Mutational notes on a nanobody against a MerR family transcriptional regulator

The target is a MerR family transcriptional regulator from Bacillaceae, possibly a single domain of it.

Target sequence: MHYYTKSQLAKKCNMPESTLHNRLDDFSEYFSPIEVNNQLYYKERDTYKLRVIQGMRTTKPAHSTSEIRKVLKEINKDFKKLDELEQFLNKIK

Starting nanobody, the first current lead: QVQLQESGGGLVQPGGSLRLSCAASGTSLLTGSNGWYRQAPGKERELVASIDRYGSLNYAESVEGRFTISRDNVKNTLYLQMNSLKPEDTAMYYCRDGRTFSWGQGTQVTVSS

Modelled complex:
């Protein structure tokens, strides 16, 4: 699994670092970065969640926090299902 | 360094109440989306409740209407009031700082007759 700093994630999302910080801060319950040497690292798949947040916040009218939470919860459920499928495939190799 | 200290867990009968506390140092609970998570044996850790910097609350469906998250900005402490407890609420309860993603040690809640 490939991991990225907050700065690298901002570049991948075409998002100012300050905006990315606020999105992570506001929706932190849907992210699980790892800490190495006092630095947080995020997964590549976290870019999908950040792009969804940004997209939903920039519609007119903007989507509510509650609507965004529902979508993020479903995205994490889908990622969990993919992880379970991957684990199963590794077992039958 | 960020430290989170949970307390208030214990053994309680169904229908009972508990109040969990999370005292924070090295970070502020005024910022970030901070919350309570729980992990039952054999299950993944799941969100129970969170509160963001604007005061917006987020509850798991299974605890909605029974649990109340709050924070005391002066004491830098996060609370979880748990009412109408059910055996399904049995788990290790963890506090998480949403800014640093730091975890506390956990406090056990056991609901059993």
């Amino acid at each position: 699994m490939h991991y990225y700093t907050k700065s690298q994630l901002a570049k991948k999302c075409n998002m100012p670092e300050s905006t990315l910080h606020n999105r992570l801060d506001d929706f932190s319950e849907y992210f699980s970065p790892i800490e190495v040497n006092n630095q947080l690292y995020y997964k590549e798949r976290d870019t999908y969640k950040l792009r969804v947040i940004q997209g939903m916040r920039t519609t007119k009218p903007a989507h509510s926090t509650s609507e965004i939470r529902k979508v993020l919860k479903e995205i994490n459920k889908d990622f969990k299902k993919l992880d379970e499928l991957e684990q199963f495939l590794n077992k039958i190799k | 360094q960020v430290q989170l200290q949970e307390s208030g867990g214990g053994l309680v009968q169904p229908g009972g109440s508990l109040r969990l506390s999370c005292a924070a140092s090295g970070t502020s609970l005024l910022t970030g989306s901070n919350g309570w998570y729980r992990q039952a044996p054999g299950k993944e850790r799941e969100l129970v409740a969170s509160i963001d910097r604007y005061g917006s609350l987020n509850y798991a469906e299974s605890v909605e209407g029974r649990f109340t998250i709050s924070r005391d900005n002066v004491k830098n402490t996060l609370y979880l009031q748990m009412n109408s407890l059910k055996p399904e609420d049995t788990a290790m309860y963890y506090c998480r700082d949403g800014r640093t993603f730091s975890w506390g040690q956990g406090t056990q809640v056991t609901v059993s007759s």

Structures and outcomes alike are computed: each mutant is reported by a predicted change in binding, and nothing here has been measured. Residues are numbered sequentially along each chain.

1. The first mutant, S56Q+L57W+N58H, changes three neighbors in the binder's CDR2. In the current lead, S56 hydrogen-bonds to the target's R69, and the backbone of L57 does the same. N58 hydrogen-bonds to the target's E29 and Y30 and packs against R69. The mutant underperforms the lead in silico by a large margin, so the starting sequence stays. The model gives no trustworthy placement for the new side chains, and hence no new contacts to read. All three are bulkier than the ones they replace, so crowding is a plausible cause, though the mutations cannot be separated.

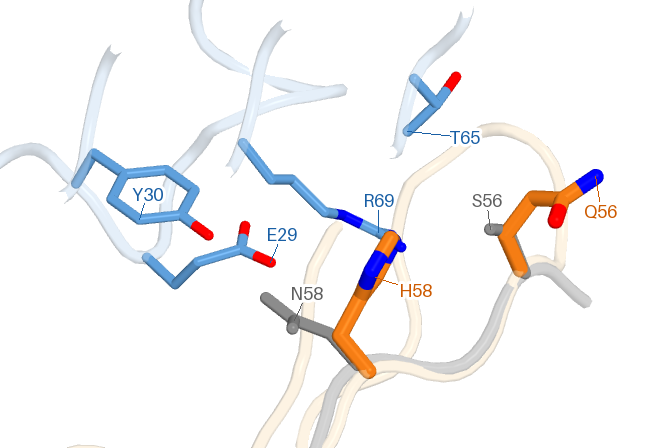
N58H and S56Q, with the variant laid onto the earlier design's pose: old side chains gray, new ones orange, and target residues E29, Y30, T65 and R69 blue. These views use one predicted model apiece and draw its polar contacts as dashes; only those that persist from model to model count as bonds in the text.

2. Mutation Y54F, also in CDR2, removes a single hydroxyl. Y54 makes only slight contact with the target's D26. In silico, the mutant performs on a par with the current lead, which is kept unchanged. F54 grazes D26 just as the tyrosine did, which suggests that the hydroxyl contributes little here.

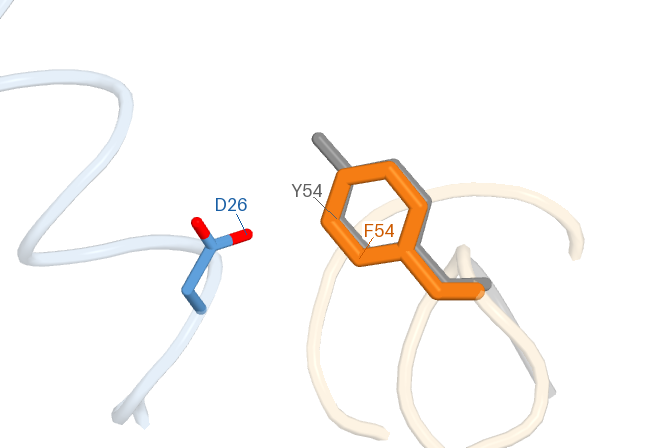
Y54F beside target residue D26.

3. Mutant G32V+S33I+L57M spans CDR1 and CDR2. G32 lies lightly against the target's D25. S33 is far busier: its backbone bonds to the backbone of D25 and to S28, and its side chain hydrogen-bonds to E29. L57 offers its backbone to R69. The mutant underperforms the lead in silico, plainly but not drastically, and is dropped. Its interface is not modelled reliably enough to list replacement contacts. Isoleucine cannot hydrogen-bond through its side chain as serine does, which may matter beside such polar target residues, but the share of each mutation is unknown.

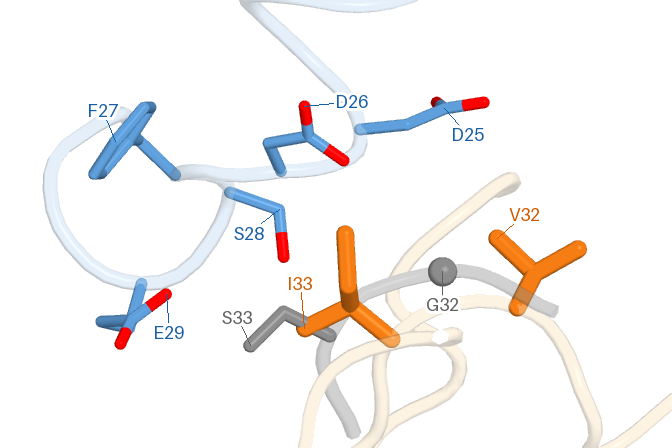
S33I and G32V near target residues D25, D26, F27, S28 and E29.

4. Mutant S50I+S56N+R99L touches CDR2 and CDR3. S50 hydrogen-bonds to the target's E29, S56 to R69, and R99 brushes D25 and L40. The mutant falls far short of the current lead in silico, and none of its mutations is carried forward. Again the predicted pose is too uncertain to yield new contacts. Two of the changes put greasy side chains where polar or charged ones faced a polar surface, a likely handicap, although the trial does not isolate either.

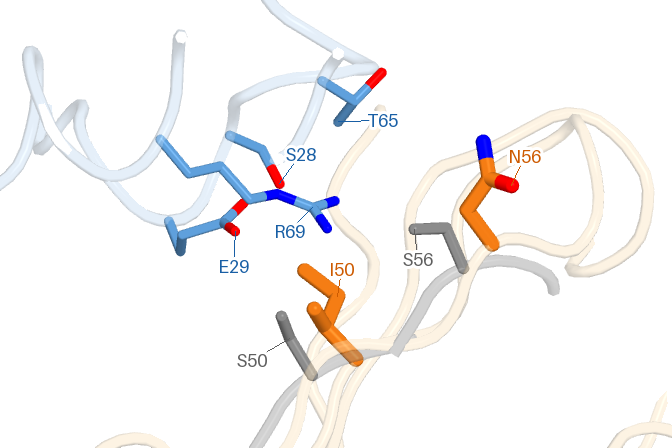
S50I and S56N near target residues S28, E29, T65 and R69.

5. Mutation N34Q lengthens a CDR1 side chain that has no steady contact with the target. The mutant outperforms the lead in silico and becomes the current lead, so Q34 is carried forward. Q34 does not settle on the target either; the differences appear next door, at the binder's S33. Its side chain now hydrogen-bonds to both the backbone and the side chain of D25, and its backbone also bonds to D25, while its earlier bonds to E29 and from its backbone to S28 disappear. The benefit may therefore be indirect, through the neighboring serine, but the contacts do not prove it.

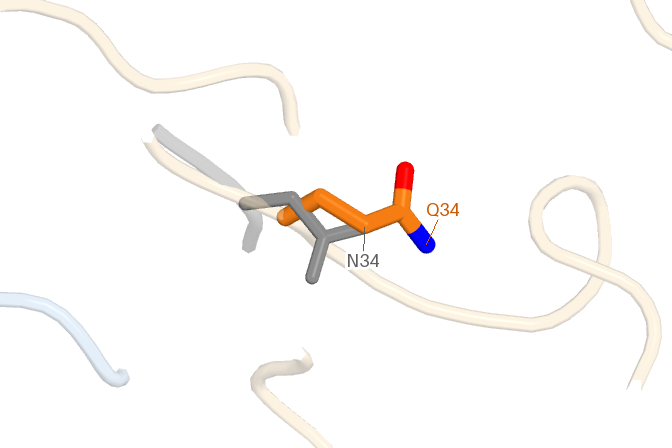
N34Q, with no target residue close enough to be drawn.

6. Mutant G32K+R53Y+S56W combines CDR1 and CDR2 changes. G32 lightly touches the target's D25. R53 forms a salt bridge with D26 and both packs on and hydrogen-bonds to N22, while S56 holds R69. The mutant underperforms the current lead by a wide margin in silico, and the lead stands. No dependable contacts emerge for the new residues. Tyrosine lacks the positive charge that R53 offers D26, a probable part of the loss, though the other two mutations may weigh as much.

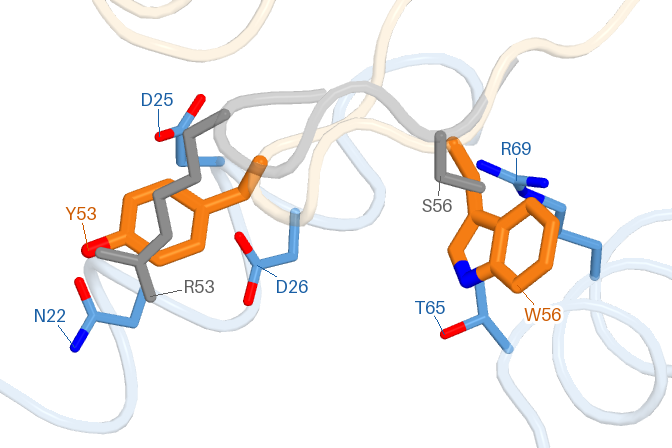
R53Y and S56W, with the variant laid onto the earlier design's pose, near target residues N22, D25, D26, T65 and R69.

7. Mutation S33V tests the CDR1 serine alone. In the current lead, S33 packs on the target's D25, hydrogen-bonds to it through both backbone and side chain, and reaches S28 with its side chain. The mutant ranks far below the lead in silico and is set aside. V33 packs on D26 instead, with none of the serine's hydrogen bonds. Elsewhere, the binder's R53 loses its contacts with N22, and N58 its bond to E29. Valine has no polar group to offer this acidic, polar patch, which probably explains much of the drop.

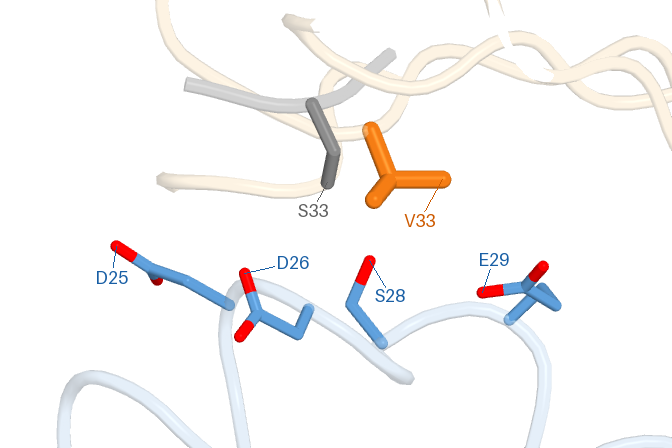
S33V near target residues D25, D26, S28 and E29.

8. Mutation S56D places a negative charge in CDR2, where S56 hydrogen-bonds to the target's R69. In silico the mutant underperforms the current lead, by a plain rather than a large margin, and serine is retained. D56 only skims T65 and R69, and the hydrogen bond is gone. Opposite charges should attract, so charge alone does not account for this result; the lost bond is the only visible clue.

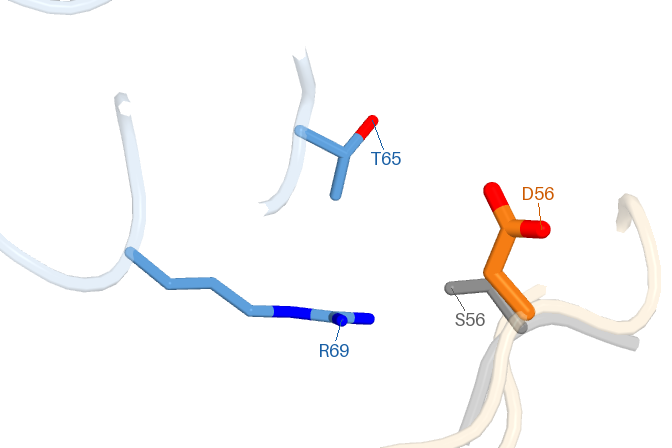
S56D near target residues T65 and R69.

9. Mutant S56T+N58Q+G98D joins two CDR2 changes to one in CDR3. S56 bonds to the target's R69; N58 bonds to E29 and Y30 and packs on R69; G98 sits lightly against L24, D25 and S28. The mutant does far worse than the lead in silico, and the lead is unchanged. The new side chains have no reliable modelled position. S56T and N58Q are conservative, whereas G98D brings a negative charge close to the target's acidic D25, so it is a reasonable suspect, but not a proven one in this combination.

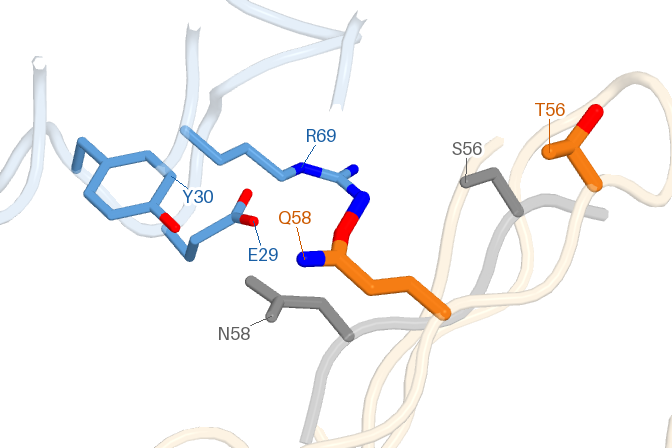
N58Q and S56T near target residues E29, Y30 and R69.

10. Mutation L57M swaps one hydrophobic CDR2 side chain for another. L57 meets the target only through its backbone, which hydrogen-bonds to R69. The mutant outperforms in silico and replaces the current lead, which now carries N34Q+L57M. M57 keeps the backbone bond, and the backbone of the adjacent S56 gains one to R69 as well. Methionine's more flexible side chain may let this stretch settle better, but that is only a guess.

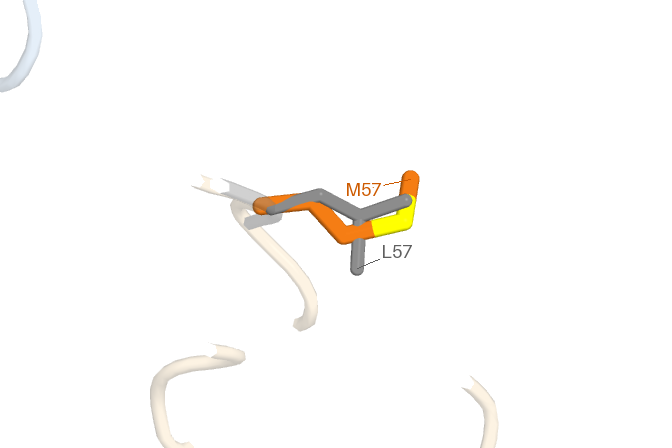
L57M, with no target residue close enough to be drawn.

11. Mutation R53Q removes a positive charge from CDR2. R53 packs on the target's N22 and forms a salt bridge with D26. The mutant underperforms by a large margin in silico, and R53 remains in the lead. Q53 has no well-defined position in the model. Glutamine is polar but uncharged, so it cannot replace the salt bridge, the likeliest reason for the loss.

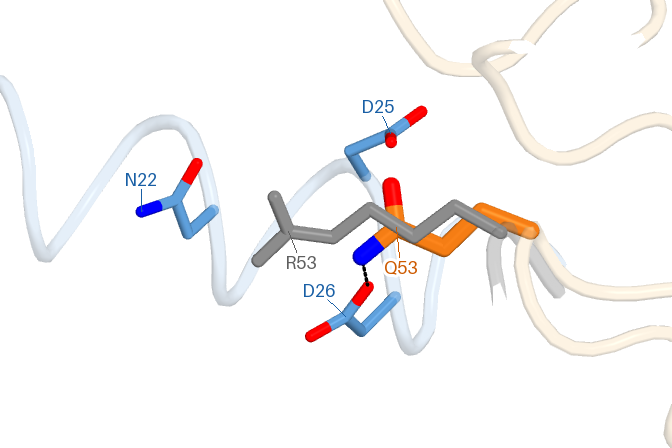
R53Q near target residues N22, D25 and D26.

12. Mutant L29S+T31N+D52N alters two CDR1 positions and one in CDR2. L29 has no steady target contact, T31 barely reaches D25, and D52 lies lightly against D26, T65 and R69. The mutant outperforms in silico, and all three mutations enter the current lead. Yet the contacts hardly change: S29 still makes none, N31 loses its slight one, and N52 keeps those of D52. They do not explain the gain, and no single mutation can be credited.

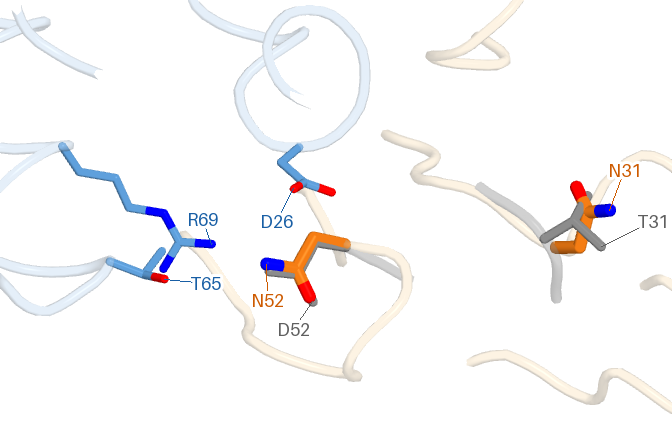
D52N and T31N near target residues D26, T65 and R69.

13. Mutation G98D now stands alone. G98, in CDR3, rests lightly against the target's L24, D25 and S28. The mutant falls far behind the current lead in silico, and glycine stays. D98 cannot be placed with confidence. It adds both bulk and a negative charge near acidic D25, and either could be harmful.

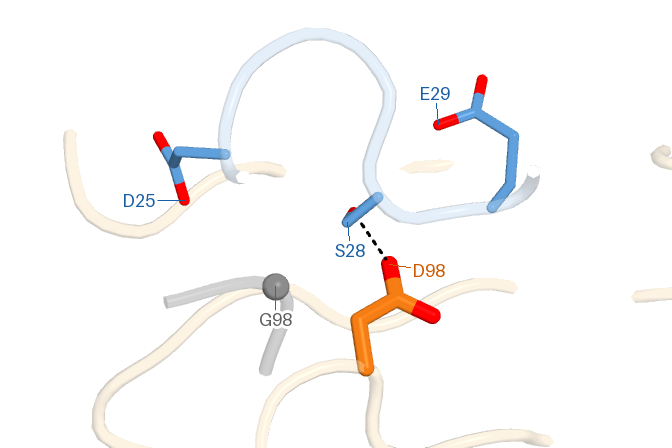
G98D near target residues D25, S28 and E29.

14. Mutation S33P returns to the CDR1 serine, which packs on the target's D25, bonds to it through backbone and side chain, and also bonds to S28. The mutant underperforms severely in silico and is not adopted. P33 still packs on D25 and S28, and the binder's R53 even gains a hydrogen bond to N22 and a salt bridge with D25, while F101 loses its packing on Y42. The likely cost is the serine's hydrogen bonds, which proline's side chain cannot make.

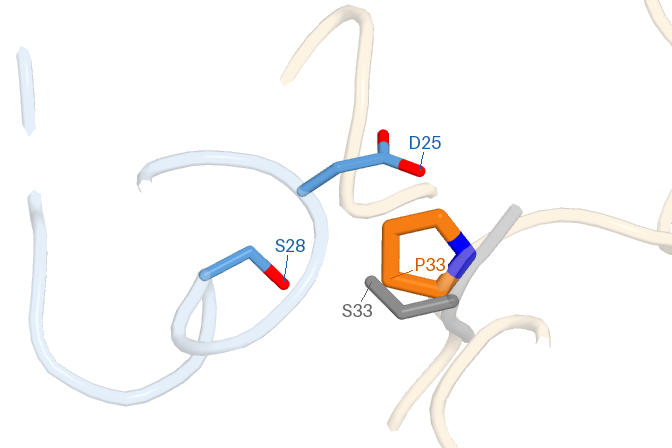
S33P near target residues D25 and S28.

15. Mutant G98V+R99L+F101W changes three CDR3 positions. G98 lightly touches the target's L24, D25 and S28; R99 packs on D25 and forms a salt bridge with it; F101 packs on S28, F31, P33, L40 and Y42. In silico the mutant lands far below the current lead, which is kept. The new loop has no dependable pose. Losing the charge of R99 opposite D25 is a probable contributor, but the trial cannot separate it from the added bulk at the other two positions.

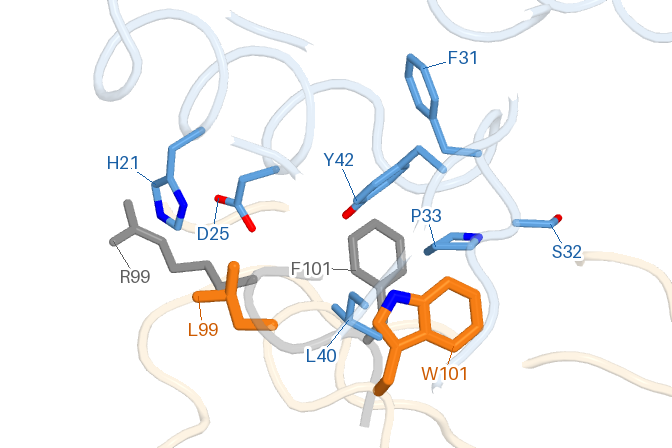
F101W and R99L near target residues H21, D25, F31, S32, P33, L40 and Y42.

16. Mutation F101I trims the same CDR3 aromatic, which packs on the target's S28, F31, P33, L40 and Y42. The mutant underperforms by a large margin in silico, and F101 stays. I101 packs on P33, L40 and E35, but no longer on S28, F31 or Y42. Isoleucine is smaller and not aromatic, so it probably fills this hydrophobic site less well.

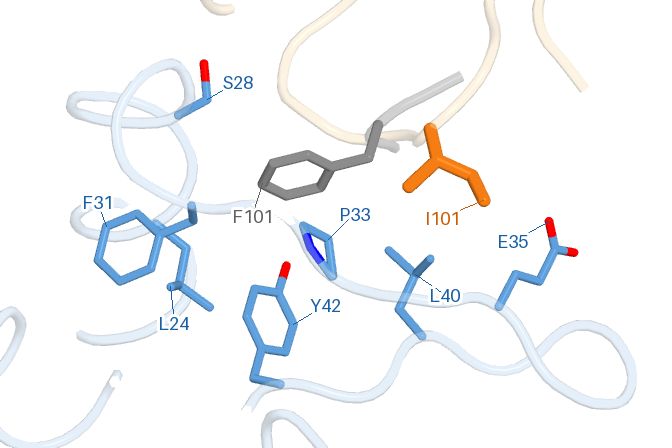
F101I near target residues L24, S28, F31, P33, E35, L40 and Y42.

The best design overall is the lead from paragraph 12, carrying L29S+T31N+N34Q+D52N+L57M, and it outperforms the starting nanobody in silico by a large margin.

Final sequence: QVQLQESGGGLVQPGGSLRLSCAASGTSSLNGSQGWYRQAPGKERELVASINRYGSMNYAESVEGRFTISRDNVKNTLYLQMNSLKPEDTAMYYCRDGRTFSWGQGTQVTVSS

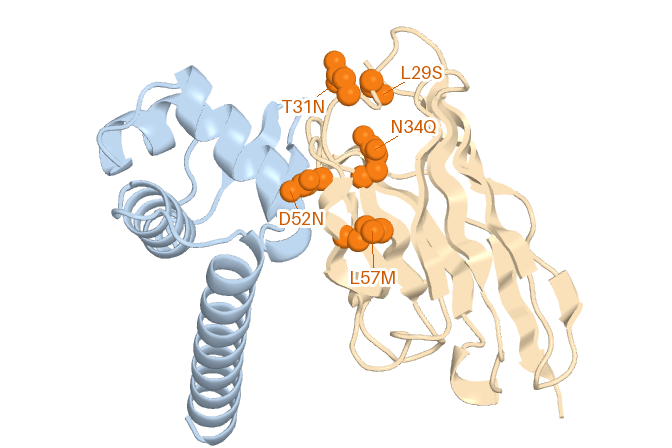
The whole final complex, with the target pale blue, the binder pale orange, and the side chains that differ from the start shown as orange spheres.

What this target wants from a binder, as far as the predictions favor anything, is polar and positively charged groups facing its acidic helix, plus one aromatic anchor. At binder position 33, they favor a small side chain that can hydrogen-bond to D25 and S28; valine and proline each fare far worse alone. At position 53, they favor arginine, which pairs with D26, over uncharged glutamine. R99 probably plays a similar part against D25, though its loss was only tried alongside other mutations. At position 101, phenylalanine suits the pocket of F31, P33, L40 and Y42 better than isoleucine; tryptophan was never tested alone. Position 98 favors glycine, and aspartate there is best avoided.

Toward R69, serine at 56 is preferred to aspartate, and no combination replacing it succeeds. Methionine at 57 is favored over leucine, while tryptophan appears only in a failed combination. S50 and N58 make hydrogen bonds worth keeping, but neither was tested singly. Finally, positions with little or no target contact can still matter: N34Q helps alone, and L29S+T31N+D52N helps as a set, for reasons the contacts leave open.